Reading a Modelled Antibody Interface on a DUF1292 Domain Protein

The target is a DUF1292 domain-containing protein from Paenibacillus, and the binder is an antibody Fv, a heavy variable domain (H:) paired with a light one (L:). Everything here, structures and outcomes alike, is computed; nothing has been measured in an assay. Residues are numbered sequentially along each chain, not by an antibody scheme.

Target sequence: MELHIQEANMTKNADQSLQGNVVFRLEGYQFPYEISFFSKKGRDWDYSLHFTSESGDEEEFLKLDQRLTDDDDLFDALLDAALEQESEQ

Starting design: VH: EVQLVESGGGLVQPGGSLKLSCAASGFSIRYREIHWVRQASGKGLEWVGRISYRRSSKATAYAASMRGRLTISRDDSKNTAFLQMNSLKSDDTAMYYCVIDMAEDTQQWGQGTLVTVSS VL: DIVMTQSPLSLSVTPGEPASISCRSSQSLINSLGYNDLEWYLQKPGQSPQPLIYLATRRSSGVPDRFSGSGSGTDFTLKIIRVEAEDAGTYYCMQDNEYSSTFGQGTRLEIK

Predicted structure:
């Protein structure tokens, strides 16, 4: 898989929960996308997928969302990109 | 409806083996840690072990007293976790619970499955 | 493994009065994020345990605000401002670090 991280961050909220965001491009997809991560205590993660300001393609978005549930390596790479920002800053 | 259902408990002789299952419905276990906790009748809670969602060498952890006799595994495609128990002893007799943290929701516990180790 | 010690082991409280339960760990529970990996649970008679507090001070979803957790490092407290009949059961603290988890021995709360 060829993954290109454009932006990544991880923020601690006032309630100690964690919010991460990663803007990325993936080979085979026309548009960049953004994934948001949420965790109450940093051990278990939910995510949501979003279009960026460049707009996207709805068929492509749905394929990517399905792939995120099936491709652990992709999910881990995106989450790690966000987590590296918290541990280094 | 969100549920965890344990199964596979029963009566087994000392030295025997059992495999417990923890089936989730109403949510996905993908990207969540899964714990096993036991409670002997009239006793307190005892953590048994856990499995992480990551495939790293830190994917599983076990209570020191249980290490070497247990294997925790997961099959995310079946939305199910497992606890393989070997070399069972009478003091392993307990109710066994699976526990899953939900990132934005309340931690989910099953109702338990009873394991009885007796000759 | 980290040892968790609770006090008292048994407590009898009149409805409307406060209750306080102590939990002490053999090692600091502060993780690399600066959070305390300490949780509180209630097990009502005949039921599975239910979560009350996570990260030492955060109430789990649906938990009434009469429950509060405090403390840091090795000493932690669960308080109930005004005990209600439904609060009866056994309370457990648990540490949950990246290597293992350990329960305290439990505190039985009875309502007079």
């Amino acid at each position: 898989m060829e993954l290109h991280i454009q932006e990544a961050n991880m923020t601690k909220n006032a309630d100690q929960s964690l919010q991460g965001n990663v803007v990325f491009r993936l080979e085979g997809y026309q548009f960049p996308y953004e994934i948001s991560f949420f965790s109450k205590k940093g051990r278990d993660w939910d995510y949501s997928l979003h279009f960026t300001s460049e707009s996207g393609d709805e068929e492509e978005f749905l394929k990517l969302d399905q792939r995120l549930t099936d491709d652990d390596d992709l999910f881990d790479a995106l989450l790690d990109a966000a987590l590296e920002q918290e541990s280094e800053q | 409806e969100v549920q965890l259902v344990e199964s596979g408990g029963g009566l087994v002789q000392p030295g025997g083996s059992l495999k417990l299952s923890c089936a989730a419905s109403g949510f996905s276990i993908r990207y969540r840690e899964i714990h096993w906790v036991r409670q002997a009748s009239g006793k307190g809670l005892e953590w048994v072990g856990r499995i992480s969602y990551r495939r790293s060498s830190k994917a599983t952890a076990y209570a020191a007293s249980m290490r070497g006799r247990l294997t925790i595994s997961r099959d995310d495609s079946k939305n199910t976790a497992f606890l393989q128990m070997n070399s069972l002893k009478s003091d392993d007799t307990a109710m066994y619970y699976c526990v899953i943290d939900m990132a934005e929701d309340t931690q989910q516990w099953g109702q338990g499955t009873l394991v009885t180790v007796s000759s | 493994d980290i040892v968790m010690t609770q006090s008292p082991l048994s407590l009898s409280v009149t409805p409307g009065e406060p209750a306080s339960i102590s939990c002490r760990s053999s090692q600091s529970l502060i993780n690399s994020l600066g959070y305390n990996d300490l949780e509180w649970y209630l097990q009502k008679p005949g039921q599975s345990p239910q979560p009350l507090i996570y990260l030492a001070t955060r109430r789990s979803s649906g938990v009434p605000d009469r429950f509060s957790g405090s403390g840091s490092g090795t000493d932690f407290t669960l308080k109930i401002i005004r005990v209600e009949a439904e609060d009866a059961g056994t309370y457990y603290c648990m540490q949950d670090n990246e290597y293992s988890s350990t329960f305290g021995q439990g505190t039985r709360l009875e309502i007079k």

In the starting model, the binder spans two differently charged surfaces. The heavy chain leans on an acidic helical stretch of the target, where H:Arg30 and H:Arg55 form salt bridges with target Asp72 and H:Arg54 forms one with target Asp80. Nearby, H:Arg32 pairs with target Asp46. The other surface is basic, built from target Lys40, Lys41 and Arg43. H:Asp101, L:Glu39 and L:Asp96 supply negative charge there, while L:Tyr54 packs against Lys40. At the light chain's edge, L:Leu33 and L:Tyr35 sit by target Lys12 and Gln16. Each round below mutates the running best, the best design so far.

Round 1 tests H:E104S, in CDR-H3. The mutation is computed to be favorable, and it joins the running best. The old glutamate packs on target Phe38 but sits close to target Asp46, another negative charge. The serine still packs on Phe38 and hydrogen-bonds to Asp46. Replacing a repulsion with a hydrogen bond is the likely reason.

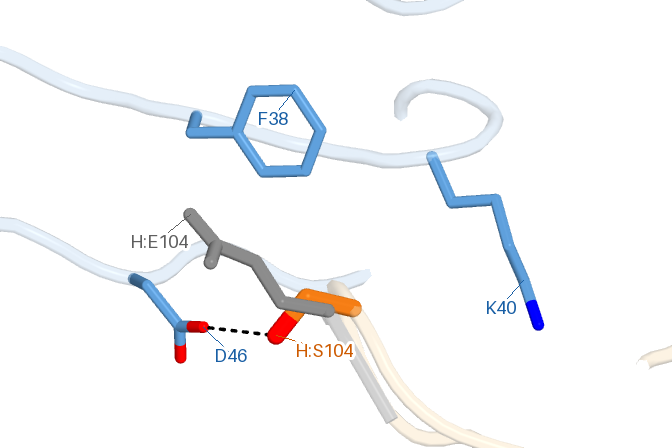
H:E104S beside target Phe38, Lys40 and Asp46, with the old side chain in gray, the new one in orange and the target residues in blue. Here and below, any dashes link polar atoms that lie close in one sampled model; the text follows the consensus of the predictions, so the two can differ.

Round 2 combines H:R30S + L:G34K + L:L55V, in CDR-H1, CDR-L1 and CDR-L2. The trio ranks far lower, so the running best is unchanged. Before the change, H:Arg30 holds a salt bridge with target Asp72, L:Gly34 has no steady contact, and L:Leu55 packs on target Gln16 and Lys41. The model finds no placement it trusts for the new side chains, so there are no new contacts to interpret. Serine cannot replace arginine's charge, which may contribute, but the three mutations are not separated.

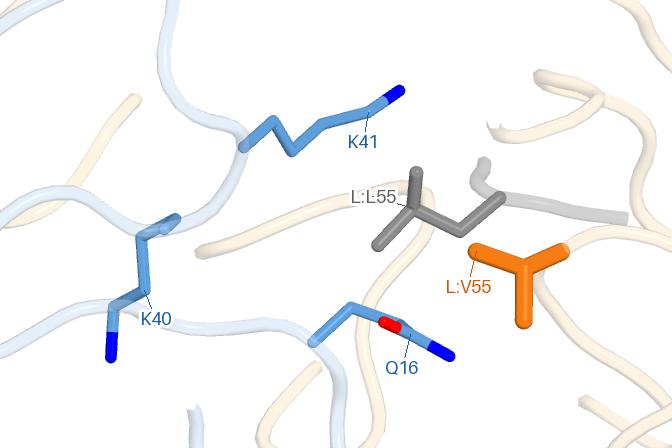
L:L55V near target Gln16, Lys40 and Lys41.

Round 3 tests H:R55P, in CDR-H2. Predicted affinity increases, and the proline is carried forward. The arginine's salt bridge with target Asp72 disappears; the proline packs on Asp72, Phe75 and Asp76 instead. Its neighbors also engage more: H:Arg54 gains a salt bridge with Asp76, and H:Ser56 packs on Asp72 and makes a backbone hydrogen bond to Asp76. The gain plausibly comes from this broader contact outweighing one lost charge pair.

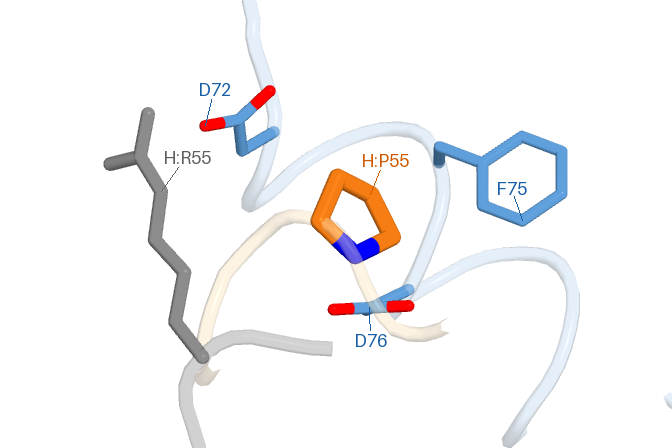
H:R55P with target Asp72, Phe75 and Asp76, the old binder laid onto the new pose.

Round 4 tests L:L33F, in CDR-L1. Alone, it is predicted to be very harmful, and it is dropped. The leucine packs on target Lys12, and its backbone hydrogen-bonds to the same residue. With phenylalanine that backbone bond survives, while the ring packs on Leu18, Gly42, Leu83 and Glu86. These contacts look richer, so they do not explain the large drop.

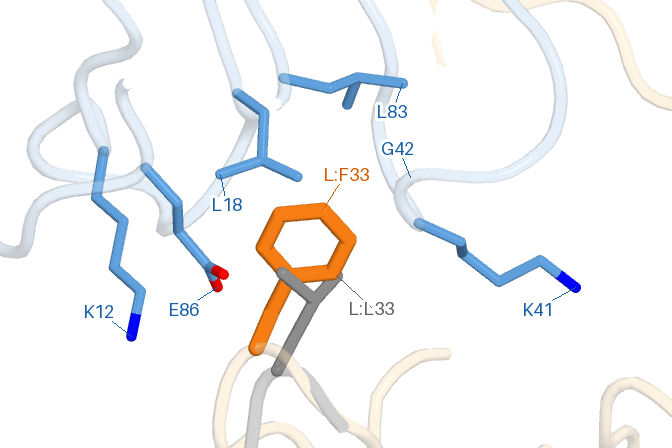
L:L33F with target Lys12, Leu18, Lys41, Gly42, Leu83 and Glu86.

Round 5 tests L:Y35S, also in CDR-L1. It is predicted to be harmless, with almost no change in rank, and the running best stays as it was. The tyrosine packs on target Lys12 and Gln16 and hydrogen-bonds to the backbone of Gln16. The serine gives up the packing but hydrogen-bonds to both residues. That exchange may be roughly even, since small polar serine still suits these polar neighbors.

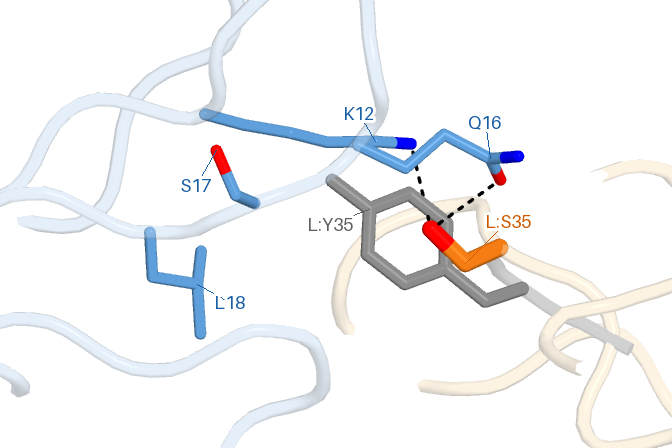
L:Y35S with target Lys12, Gln16, Ser17 and Leu18.

Round 6 pairs H:R32K + H:S56K, in CDR-H1 and CDR-H2. The pair ranks lower and is not kept. H:Lys32 retains the salt bridge with target Asp46. H:Ser56, which packs on Asp72 and hydrogen-bonds to Asp76, becomes a lysine with a salt bridge to Asp80. Meanwhile H:Tyr53 loses its packing on Arg43 and Asp44, and H:Pro55 loses Phe75. Those losses may outweigh the new charge pair, though this round cannot say which mutation is responsible.

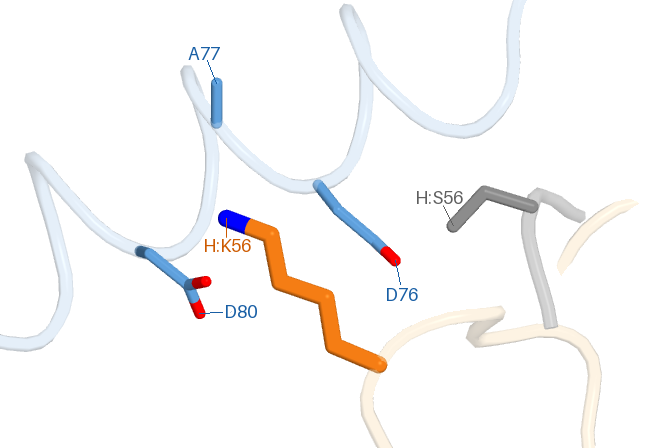
H:S56K with target Asp76, Ala77 and Asp80, the old binder laid onto the new pose.

Round 7 tests L:Y54W, at a framework position beside CDR-L2. It is computed to be strongly unfavorable, and the tyrosine remains. That tyrosine packs on target Lys40; the model cannot place the tryptophan with confidence. Tryptophan is also aromatic but larger, so crowding is a possible cause.

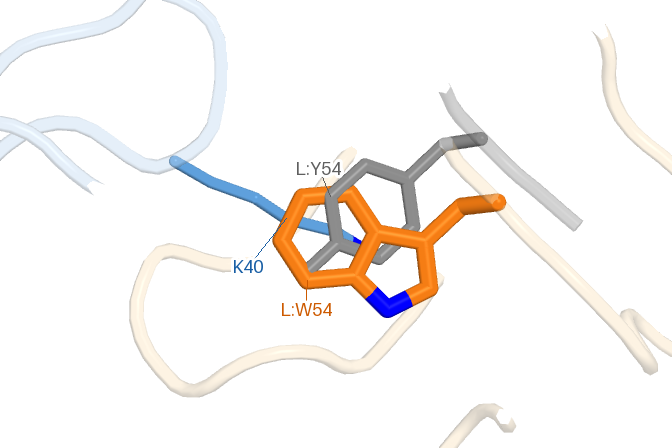
L:Y54W next to target Lys40.

Round 8 takes H:R32K by itself. The modelled interaction gets much weaker, and the arginine stays. The salt bridge with target Asp46 is still there, so losing charge is not the problem. Instead, H:Pro55 loses its packing on Phe75 and Asp76, and H:Ser56 its packing on Asp72. Lysine's smaller charged group may be a poorer fit than arginine's broad one, but the contacts at position 32 do not prove it.

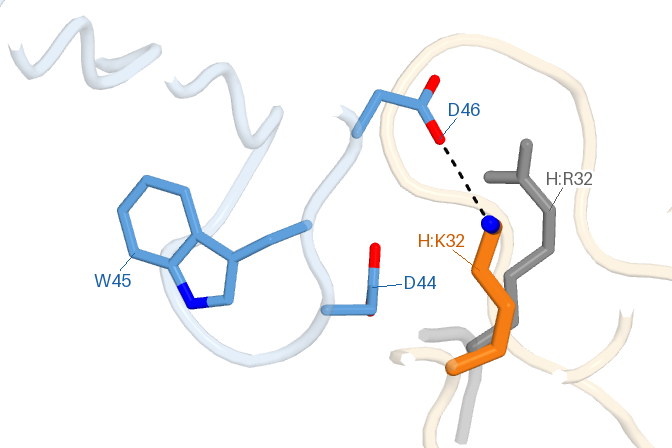
H:R32K with target Asp44, Trp45 and Asp46.

Round 9 combines H:P55K + L:Y35S. Predicted affinity decreases, and neither mutation is adopted. H:Lys55 regains a salt bridge with target Asp72 but no longer packs on Phe75 or Asp76. L:Ser35 again hydrogen-bonds to Lys12 and Gln16. Because L:Y35S alone made almost no difference on this same background, the lysine is the likelier source of the loss: here too, a charge pair seems worth less than the proline's packing.

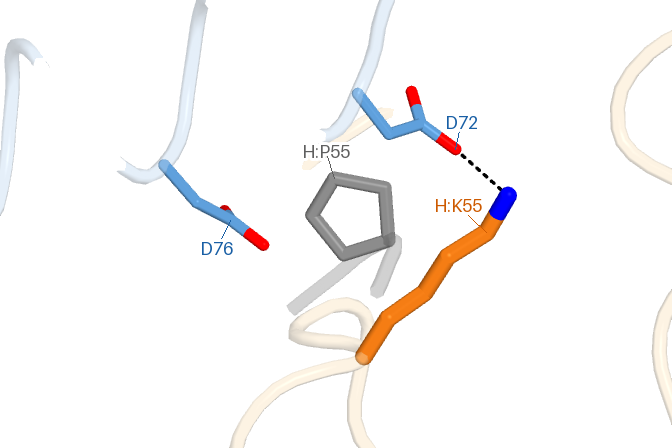
H:P55K with target Asp72 and Asp76, the old binder laid onto the new pose.

Round 10 pairs L:L33F + L:D96F, in CDR-L1 and CDR-L3. Together they are computed to be favorable, and both enter the running best. L:Phe33 makes the contacts seen in round 4. L:Asp96 gives up salt bridges with target Lys41 and Arg43, and a backbone hydrogen bond to Arg43; its phenylalanine packs on Arg43. Around it, H:Asp101, L:Asp37 and L:Glu39 all gain salt bridges with Arg43. These replacement acids may compensate for the lost aspartate. L:D96F was never tried alone, so the credit belongs to the pair.

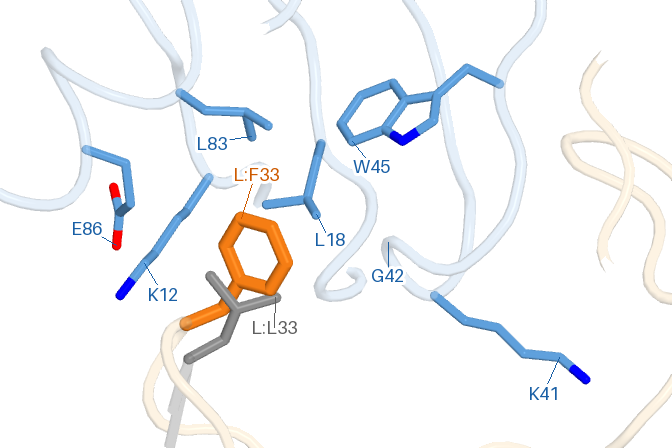
L:L33F with target Lys12, Leu18, Lys41, Gly42, Trp45, Leu83 and Glu86.

Round 11 pairs H:R54K + L:Y35S. It ranks lower, and the running best holds. H:Arg54 packs on target Asp76 and bridges both Asp76 and Asp80; the lysine keeps only the bridge to Asp80. L:Ser35 hydrogen-bonds to Lys12 and Gln16 as before, and L:Thr57 gains a hydrogen bond to Gln16. The lost hold on Asp76 is a reasonable suspect, but the two mutations came together.

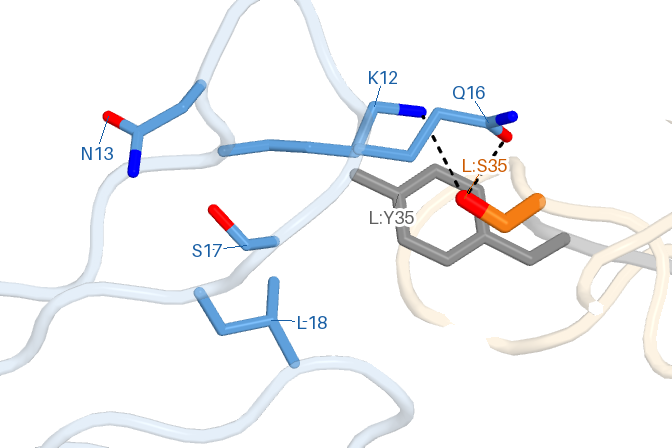
L:Y35S with target Lys12, Asn13, Gln16, Ser17 and Leu18.

Round 12 returns to L:Y54W, now on the newer background. It is again predicted to be harmful, though less severely, and is left out. This time the tryptophan is placed, packing on target Lys40 and Lys41 just as the tyrosine does. Elsewhere, H:Ala103 loses its backbone-to-backbone hydrogen bond with Lys40, and H:Tyr53 its packing on Asp44. The larger ring may disturb its surroundings while gaining no new contact of its own.

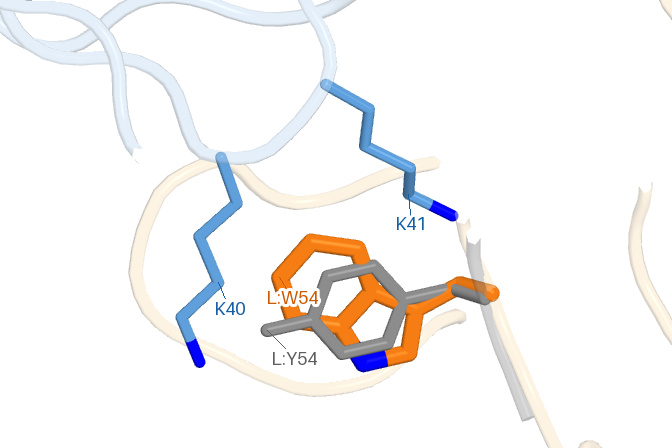
L:Y54W with target Lys40 and Lys41.

Round 13 combines L:Y35S + L:R58Q + L:S60D, the last two in CDR-L2. The modelled interaction gets stronger, and all three are carried forward. L:Ser35 makes its familiar hydrogen bonds. L:Gln58 still packs on target Asp15 but not on Gln16. L:Ser60 had no steady contact, whereas L:Asp60 forms a salt bridge with Lys40. That new pairing of opposite charges is the most visible gain, but no round isolates it.

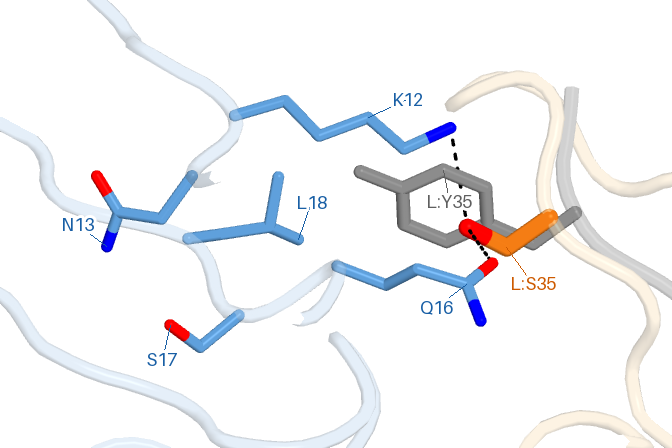
L:Y35S with target Lys12, Asn13, Gln16, Ser17 and Leu18.

Round 14 combines H:R32F + H:R54K + H:Q107N. It ranks far lower and is rejected. H:Phe32 packs on target Asp44 but cannot form the arginine's salt bridge with Asp46. H:Lys54 keeps Asp80 but loses its bridge to Asp76 and its packing on Asp76 and Leu79. H:Asn107, in CDR-H3, gains a hydrogen bond to Lys41. Lost positive charge facing Asp46 probably matters, but the shares cannot be divided.

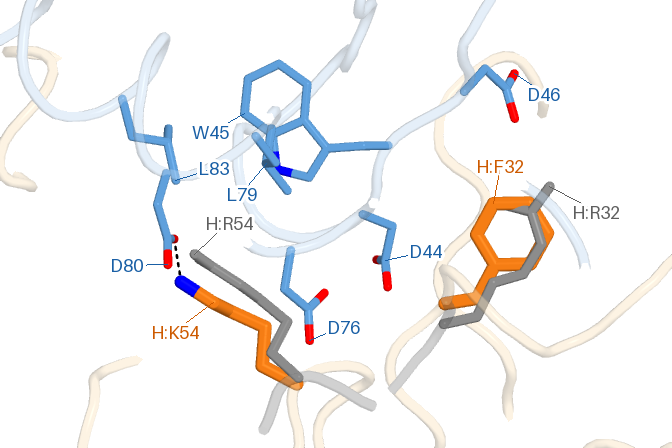
H:R54K and H:R32F with target Asp44, Trp45, Asp46, Asp76, Leu79, Asp80 and Leu83.

Round 15 tests H:R54K alone. It is computed to be unfavorable, and the arginine stays. The lysine again bridges target Asp80 only, without the arginine's contacts to Asp76 and Leu79. H:Glu33 gains a salt bridge with Arg43, yet the rank still falls. Arginine's larger charged group probably serves better where two acids lie within reach.

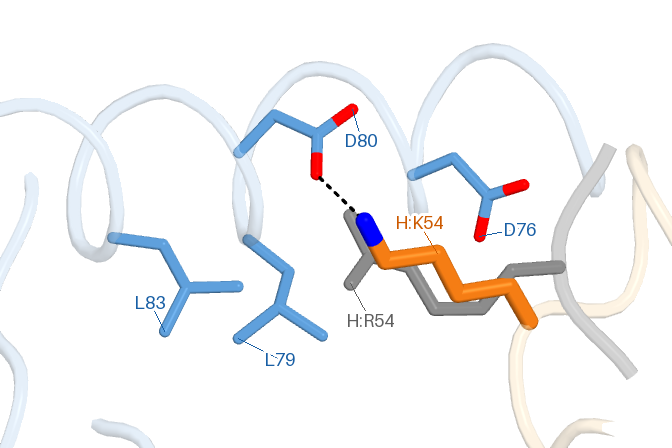
H:R54K with target Asp76, Leu79, Asp80 and Leu83.

The overall best is therefore the design from round 13, which carries H:E104S, H:R55P, L:L33F, L:D96F, L:Y35S, L:R58Q and L:S60D. It is computed to be far better than the start.

Final design: VH: EVQLVESGGGLVQPGGSLKLSCAASGFSIRYREIHWVRQASGKGLEWVGRISYRPSSKATAYAASMRGRLTISRDDSKNTAFLQMNSLKSDDTAMYYCVIDMASDTQQWGQGTLVTVSS VL: DIVMTQSPLSLSVTPGEPASISCRSSQSLINSFGSNDLEWYLQKPGQSPQPLIYLATQRDSGVPDRFSGSGSGTDFTLKIIRVEAEDAGTYYCMQFNEYSSTFGQGTRLEIK

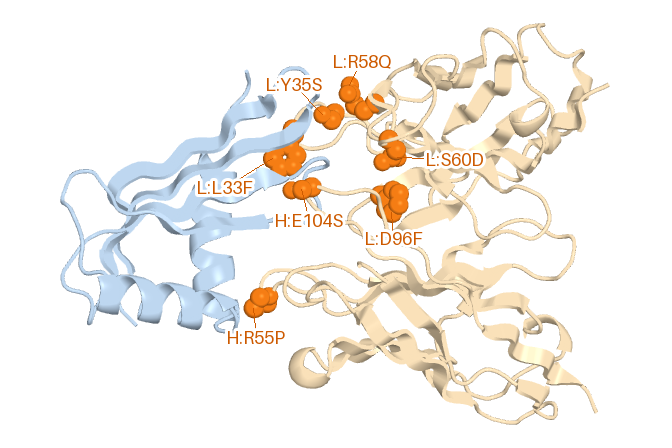
The whole final complex, target in pale blue and binder in pale orange, with the side chains that differ from the start as orange spheres.

What does this target want from a binder? Along its acidic helix, the predictions favor arginine at H:54, reaching both Asp76 and Asp80; lysine there ranks lower. H:Arg30 bridges Asp72 and looks worth keeping, though its loss was tested only in a group. At H:55, packing by proline is favored over a charged side chain. Facing Asp46, they favor arginine at H:32, not lysine, and a small polar residue at H:104 in place of an acid.

Over the basic patch of Lys40, Lys41 and Arg43, acids are the natural partners: H:Asp101, L:Asp37, L:Glu39 and, with less certainty, L:Asp60. L:54 should remain tyrosine, since tryptophan ranks lower on both backgrounds. Phenylalanine at L:33 is favored only alongside phenylalanine at L:96. Near Lys12 and Gln16, L:35 tolerates either tyrosine or serine. The habits to avoid are placing acids beside Asp46, treating lysine as equal to arginine, and assuming that an added salt bridge must help.